# Shaping a minibinder around a hydrophobic tail

An isoleucine near the target's C-terminus sits in a run of loops, ringed by side chains from the starting binder. The target is a low-complexity protein from an unclassified Nostoc, and the binder is a helical minibinder of 88 residues.

Target sequence: MEITTEQLLTKYVAGERNFAGIDLKRATDTAGIELLKGANLRGINLRGANLHSADLKGVDLSRAELTGANLCSADLRGANLSEAILVGANLRSASLGSANLTCACLESANLIPI

Starting binder: SYFHDLNENLLKALLKQIKSENYSAENVNEEQYEFFKELYEDLEKHIKKLEKSGKVDSEEYKLAKELADMVKEIIEDYEEYQKKKKSQ

The predicted pose of the binder on its target:
């Protein structure tokens, strides 16, 4: 299911936490990008989500479920991924400068550029 | 730089991936080479921090040292291969 960053934030604020399998990579709305900067997505379920090339700078993804998520080429600079579950996540070519990965689960994650 | 915080879990994941993908001078591309160079710099900084805090017997230190050794070899092999190519 393809959703915009605005739809994601609206649903999250309304209490929804299950976004497993969504496709966010085609959200190109400048306003949506600004809404995600520093946004609180703590504990969100993004299992198997397609986040390819997503702009996630400064986003709070602490305790997020990201097992098998596609984060290839995503911009995660300054993101909080503490305690996130990234088992088998694709992080190839992702930008992780200043990201917080304290206690994140990274088993089988793909971290080296292609 | 791709990494700013090289905790034990990240070190384990990188080691496992590097061991499984068997990088050689011929199969490493320029983006990967730049990644390994930045990783090596971050690893050396992290290793020095662990040494200053007296954590040289920690699993984190052992993993960081092993990863640094493997990455350094990849970098050196790539650079030597590129030198041979230019001389041909």
């Amino acid at each position: 299911m393809e959703i915009t960053t605005e739809q994601l934030l609206t649903k999250y604020v309304a209490g929804e936490r299950n976004f497993a399998g969504i496709d966010l990579k085609r959200a190109t709305d400048t306003a949506g990008i600004e809404l995600l900067k520093g946004a609180n997505l703590r504990g969100i379920n993004l299992r198997g989500a397609n986040l390819h090339s997503a702009d996630l700078k400064g986003v709070d993804l602490s305790r997020a479920e990201l097992t098998g998520a596609n984060l290839c080429s995503a911009d995660l600079r300054g993101a909080n991924l503490s305690e996130a579950i990234l088992v088998g996540a694709n992080l190839r070519s992702a930008s992780l400068g200043s990201a917080n990965l304290t206690c994140a689960c990274l088993e089988s994650a793909n971290l080296i550029p292609i | 730089s791709y990494f700013h915080d090289l905790n034990e879990n990240l070190l384990k994941a990188l080691l496992k991936q590097i061991k499984s993908e068997n990088y050689s001078a011929e199969n490493v591309n320029e983006e990967q080479y730049e990644f390994f160079k930045e990783l090596y710099e971050d690893l050396e900084k992290h290793i020095k921090k662990l040494e200053k805090s007296g954590k040289v017997d920690s699993e984190e230190y052992k993993l960081a040292k092993e990863l640094a050794d493997m990455v350094k070899e990849i970098i050196e092999d790539y650079e030597e291969y590129q030198k041979k190519k230019k001389s041909q």

All structures and effects here come from comparing computed models, not from measurement. Each variant is made from the best design so far, the incumbent, and judged against it. Residues numbered 92 and above belong to the target, and the others named are the binder's.

## The N-terminal loop and the helices beside the tail

The binder's His4 rests against target Ser98, while Phe35 in helix 2 covers Ile112 and Pro113. Would H4S with F35L help or hurt the interaction?

Result: Hurt, badly, in the prediction. The model finds no reliable placement for the binder. Leucine may cover the tail less well than a ring, though the changes are not separated.

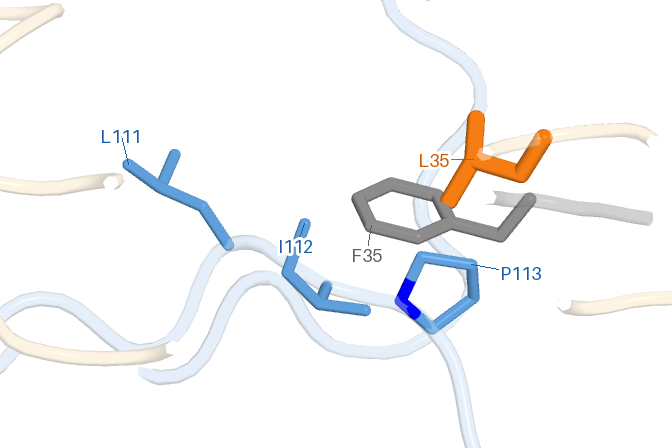
F35L beside target Leu111, Ile112 and Pro113, with the old side chain gray, the new one orange and the target's residues blue. The close-ups each come from a single predicted structure, whose polar contacts are dashed; the text follows the consensus of the predictions, so the two can differ.

In helix 1, Leu10 contacts target Leu106 and Leu111. Gln17 lies against Asn110 and Ile112 and hydrogen-bonds to the backbone of Leu111 and Ile112. Which way does affinity move with L10Q and Q17D?

Result: Predicted affinity drops steeply, and the docking becomes uncertain. Glutamine probably suits the leucine patch poorly, while aspartate lacks Gln17's reach and its hydrogen-bond donor.

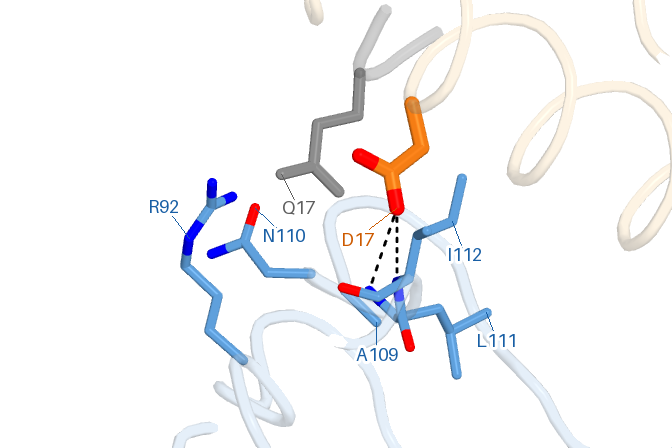
Q17D with target Arg92 and Ala109 through Ile112.

The binder's Tyr2 grazes the target around Gly97, and Glu21 forms a salt bridge with Arg92. Asn29 hydrogen-bonds to the Ile114 backbone, while Glu31 bonds to Ser93 and touches Pro113. In which direction do Y2F, E21L, N29S and E31K push binding?

Result: Nowhere; predicted binding stays about level, and the incumbent remains. Phe2 makes a backbone-to-backbone hydrogen bond with Gly97, Ser29 keeps the Ile114 bond, and Asp5 gains one to Thr102. Such gains may offset the lost links to Arg92 and Ser93.

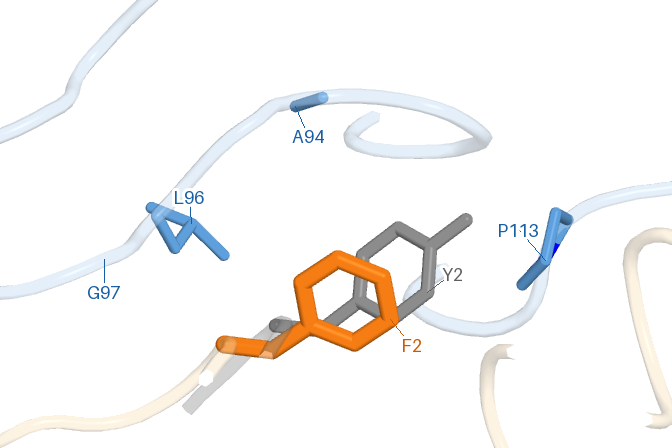
Y2F near target Ala94, Leu96, Gly97 and Pro113.

The binder's Leu14 sits against target Leu111, with Tyr2 near Gly97, Glu21 paired with Arg92 and Phe35 over Ile112 and Pro113. Do Y2K, L14Q, E21M and F35R make the binder stickier?

Result: No, it is predicted to be far less sticky, with no trustworthy bound arrangement. Polar and charged groups at 14 and 35 plausibly spoil the hydrophobic face.

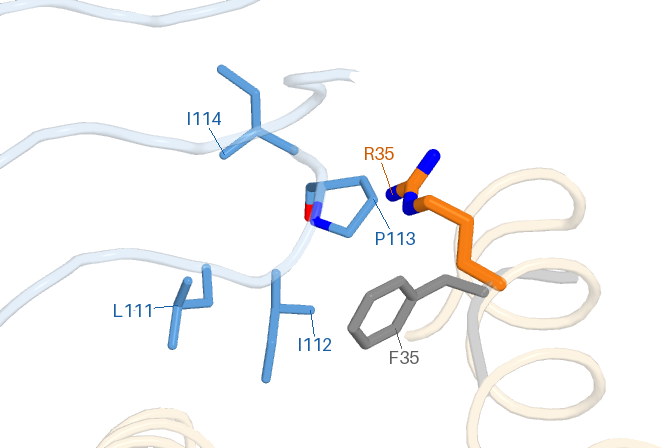
F35R, laid onto the earlier design's pose, beside target Leu111 through Ile114.

In the binder's N-terminal loop, His4 touches Ser98 and Asn7 hydrogen-bonds to the backbone of target Leu101. Would H4S with N7I help or hurt?

Result: Help, according to the model, and this variant becomes the incumbent. Ser4 hydrogen-bonds to the Ser98 backbone and Ile7 packs against Leu101. A small hydroxyl and a hydrophobic branch seem well matched to these partners. Since H4S is acceptable here, F35L looks the likelier cause of the first variant's loss.

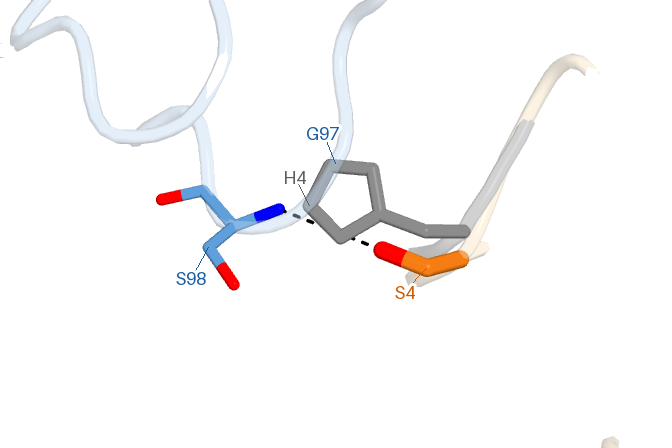
H4S beside target Gly97 and Ser98, with the old binder laid onto the new pose.

The binder's Tyr2 now leans on target Ser93, while Lys85 in helix 3 has no lasting target contact. Which way does affinity move with Y2L and K85M?

Result: Upward, as computed, and both changes are kept. Leu2 only brushes Leu96 and Gly97. Ser4 packs against Ser98 and moves its hydrogen bond to the Ala99 backbone, Leu10 picks up contact with Leu106, and Lys16 loses a salt bridge to Glu107. The loop may settle better, but neither new side chain's contacts explain the gain.

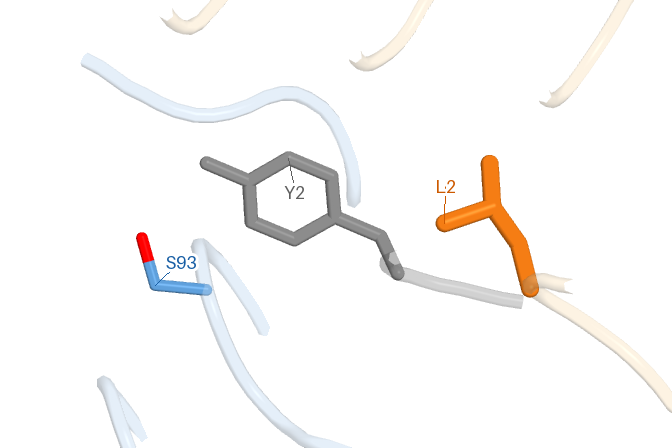
Y2L beside target Ser93.

## Around the target's Leu111 and Ile112

The binder's Leu10 lies against Leu106 and Leu111, and Gln17 holds the tail's backbone. In which direction do L10Y and Q17K push binding?

Result: Sharply downward in the model, which cannot settle on a complex. Tyrosine may crowd the leucines, and lysine cannot both donate and accept hydrogen bonds as an amide does.

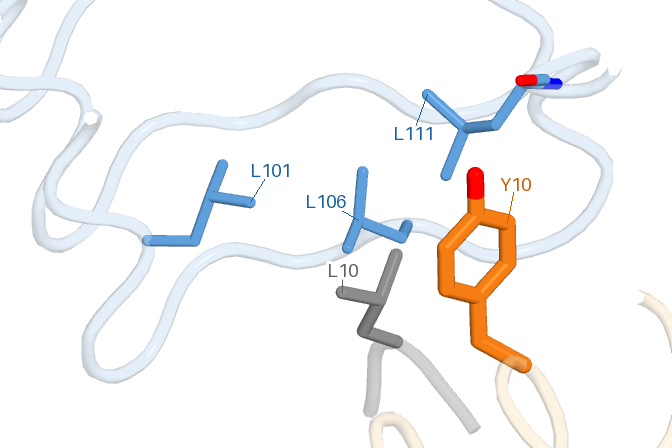
L10Y among target Leu101, Leu106 and Leu111.

In the incumbent's loops, Phe3 contacts target Leu96 and Tyr23 contacts Ile112. Do F3L and Y23L make the binder stickier?

Result: No, much less sticky by prediction. Leu23 still reaches Ile112, but Leu3 has no stable contact. Glu21 trades its Arg92 salt bridge for contact with Ile114, and Lys16 switches from Ser108 to Glu107. The larger rings may fill space that leucine cannot, though neither is tested alone.

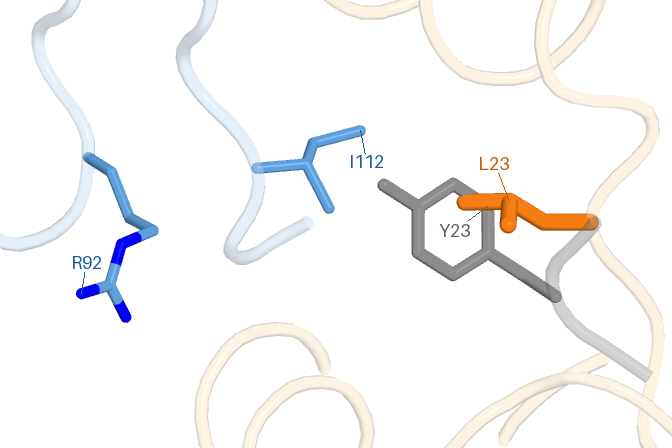
Y23L near target Arg92 and Ile112.

Ile18 in helix 1 presses on target Ile112, and Glu21 pairs with Arg92. Would I18N with E21F help or hurt?

Result: Hurt; predicted binding falls a long way and the binder's position is unresolved. An earlier variant gives up the salt bridge without a net cost, so suspicion falls on polar Asn18, although the bulk of Phe21 could contribute.

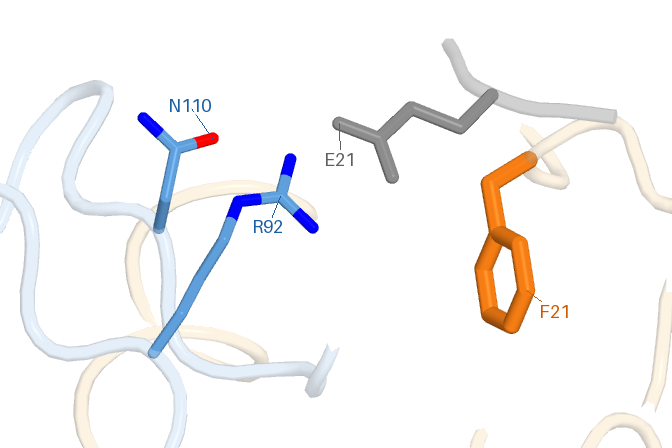
E21F, laid onto the earlier design's pose, near target Arg92 and Asn110.

The binder's Phe3 and Leu14 meet target Leu96 and Leu111, respectively. Which way does affinity move with F3Y and L14H?

Result: Far downward in the prediction, leaving no dependable structure to inspect. Both changes bring polar atoms toward leucines, whose side chains cannot repay the cost of shedding water.

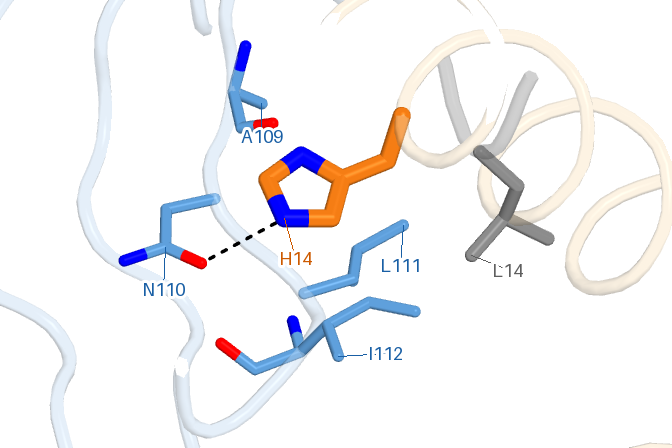
L14H beside target Ala109 through Ile112.

Alongside those same Phe3 and Leu14 contacts, Gln17 bonds to the tail's backbone and Tyr23 flanks Ile112. In which direction do F3Y, L14V, Q17V and Y23W push binding?

Result: Strongly downward, as modelled, with no clear binding mode. Valine cannot reproduce Gln17's side-chain hydrogen bonds, which is one plausible cause among four changes.

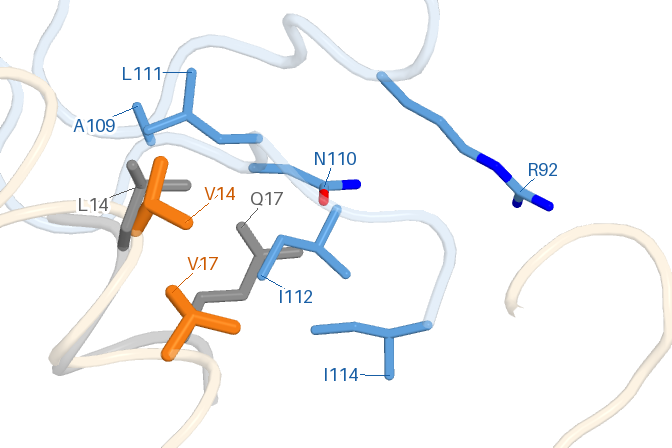
Q17V and L14V with target Arg92, Ala109 through Ile112, and Ile114.

Phe36 in helix 2 touches target Ile112, whose backbone Gln17 holds. Do Q17D and F36Y make the binder stickier?

Result: No, it is expected to be far less sticky, and its placement is doubtful. Q17D again accompanies a large loss, suggesting that the amide matters, though the added hydroxyl at 36 may also cost something.

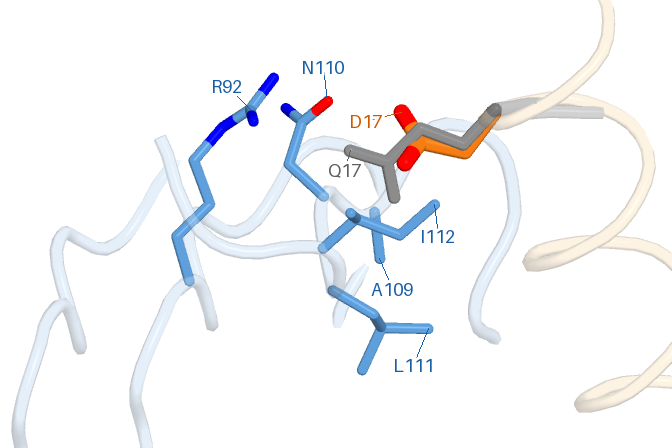
Q17D, laid onto the earlier design's pose, with target Arg92 and Ala109 through Ile112.

## The tip of the tail and the two facing helices

The binder's Asn29 bonds to the Ile114 backbone and Phe35 covers Ile112 and Pro113. Asp77 and Ser87 in helix 3 make no persistent target contact. Would N29T, F35Y, D77N and S87L help or hurt?

Result: Help, by prediction, and all four pass into the incumbent. Tyr35 preserves the ring's contacts, Thr29 only skims Ile114, and Leu14 now reaches Ile112 too. Closer packing around Ile112 may be responsible, but no single change can take the credit.

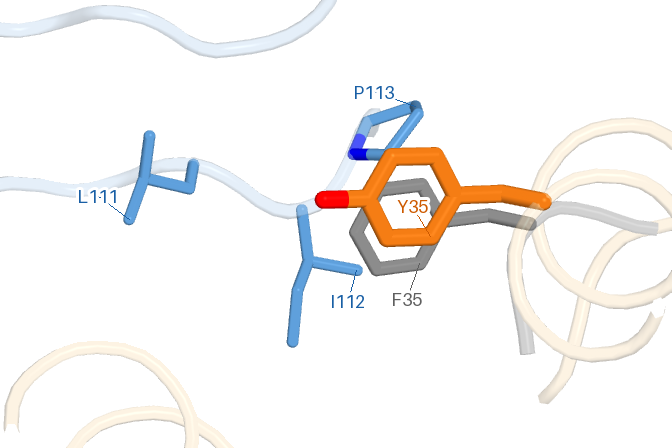
F35Y beside target Leu111, Ile112 and Pro113.

Early in helix 1, Asn9 hydrogen-bonds to the backbone of target Ala104, and Leu10 meets Leu106 and Leu111. Which way does affinity move with N9Y and L10Y?

Result: Computed affinity falls heavily, and no convincing complex emerges. The two bulky rings may hold the helix away from the target, besides removing Asn9's bond.

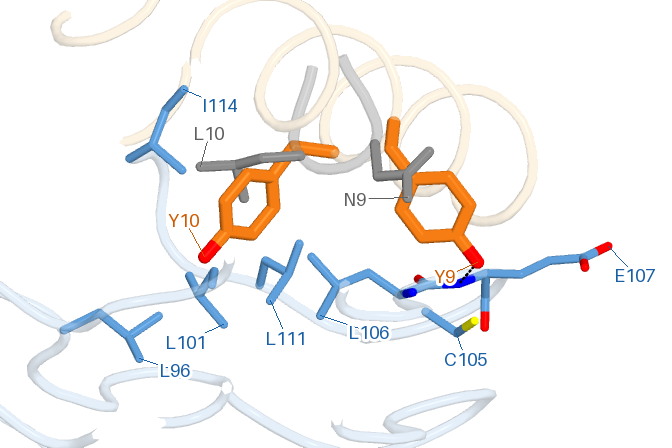
L10Y and N9Y near target Leu101, Cys105, Leu106, Glu107 and Leu111.

The incumbent's Leu2 shares a backbone hydrogen bond with target Gly97. Gln32 in helix 2 bonds to the Pro113 backbone and lies against Ile114. In which direction do L2I and Q32S push binding?

Result: Downward, by a wide predicted margin. Both new residues make only glancing contact, and bonds gained from Thr29 to Ile114 and Glu31 to Ser93 do not compensate. Serine is probably too short, and isoleucine's branching may disturb the loop.

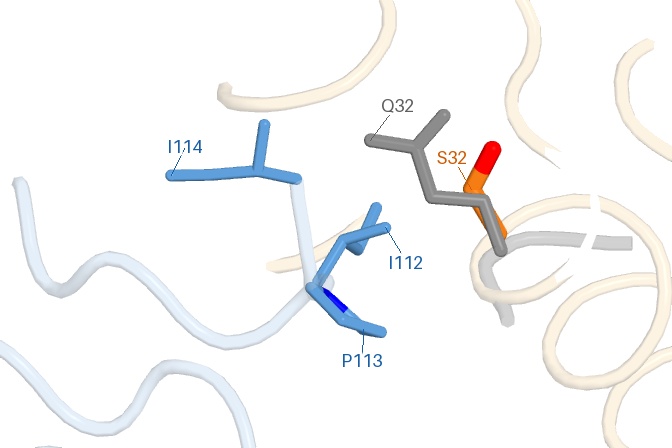
Q32S beside target Ile112, Pro113 and Ile114.

The binder's Phe3 touches Leu96, Leu10 meets Leu106 and Leu111, Lys16 hydrogen-bonds to Ser108, and Tyr35 covers Ile112 and Pro113. Do F3H, L10Y, K16R and Y35L make it stickier?

Result: No, far less sticky in the model, which cannot place it with confidence. Tyr10 and Leu35 both appear in earlier losses, making them reasonable suspects.

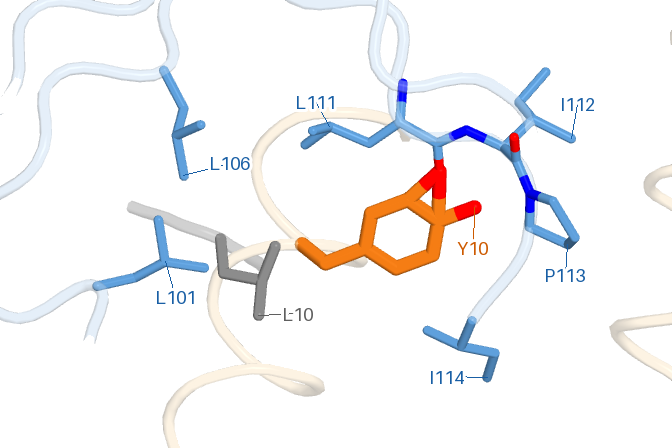
L10Y with target Leu101, Leu106 and Leu111 through Ile114.

The binder's Gln17 bonds to the backbone of Leu111 and Ile112, and Glu31 rests on Pro113. Would Q17K with E31K help or hurt?

Result: Hurt, severely, as predicted, with the bound geometry left uncertain. E31K is tolerated in an earlier combination, so losing Gln17 is the likelier cause. Lysine there may also be repelled by target Arg92.

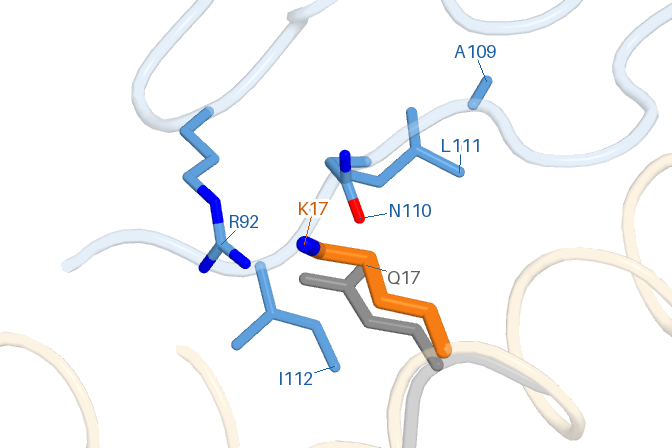
Q17K, laid onto the earlier design's pose, with target Arg92 and Ala109 through Ile112.

## The interface as a whole

The best design carries Y2L, H4S, N7I, N29T, F35Y, D77N, K85M and S87L. It is predicted to bind far better than the start, with a confidently modelled interface.

Final binder: SLFSDLIENLLKALLKQIKSENYSAENVTEEQYEYFKELYEDLEKHIKKLEKSGKVDSEEYKLAKELADMVKEIIENYEEYQKKMKLQ

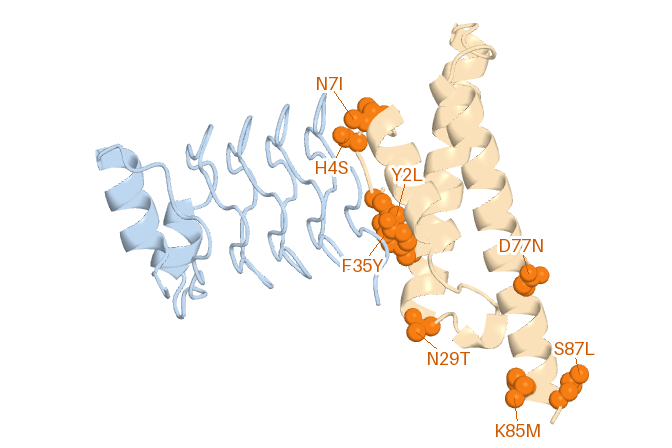
The whole final complex, with the target pale blue, the binder pale orange and side chains that differ from the start as orange spheres.

The predictions favor a binder that wraps the target's hydrophobic side chains while hydrogen-bonding to its exposed backbone. Aliphatic Leu10, Leu14 and Ile18 cover the patch formed by Leu106, Leu111 and Ile112. Aromatic rings at 23, 35 and 36 surround Ile112, with either phenylalanine or tyrosine serving at 35. The amides of Gln17 and Gln32 reach the tail's backbone, and Asn9 does the same at Ala104.

In the binder's N-terminal loop, the models favor Phe3 against Leu96, a small polar residue at 4 and a hydrophobic one at 7. Positions 21, 29 and 31 appear more forgiving.

The predictions argue against polar or charged replacements on the hydrophobic face, tyrosine at 10, trading contact rings for leucine, shortening Gln32 and replacing Gln17. Because every variant combines changes, these preferences are inferences, firmest where they recur, as at positions 10 and 17.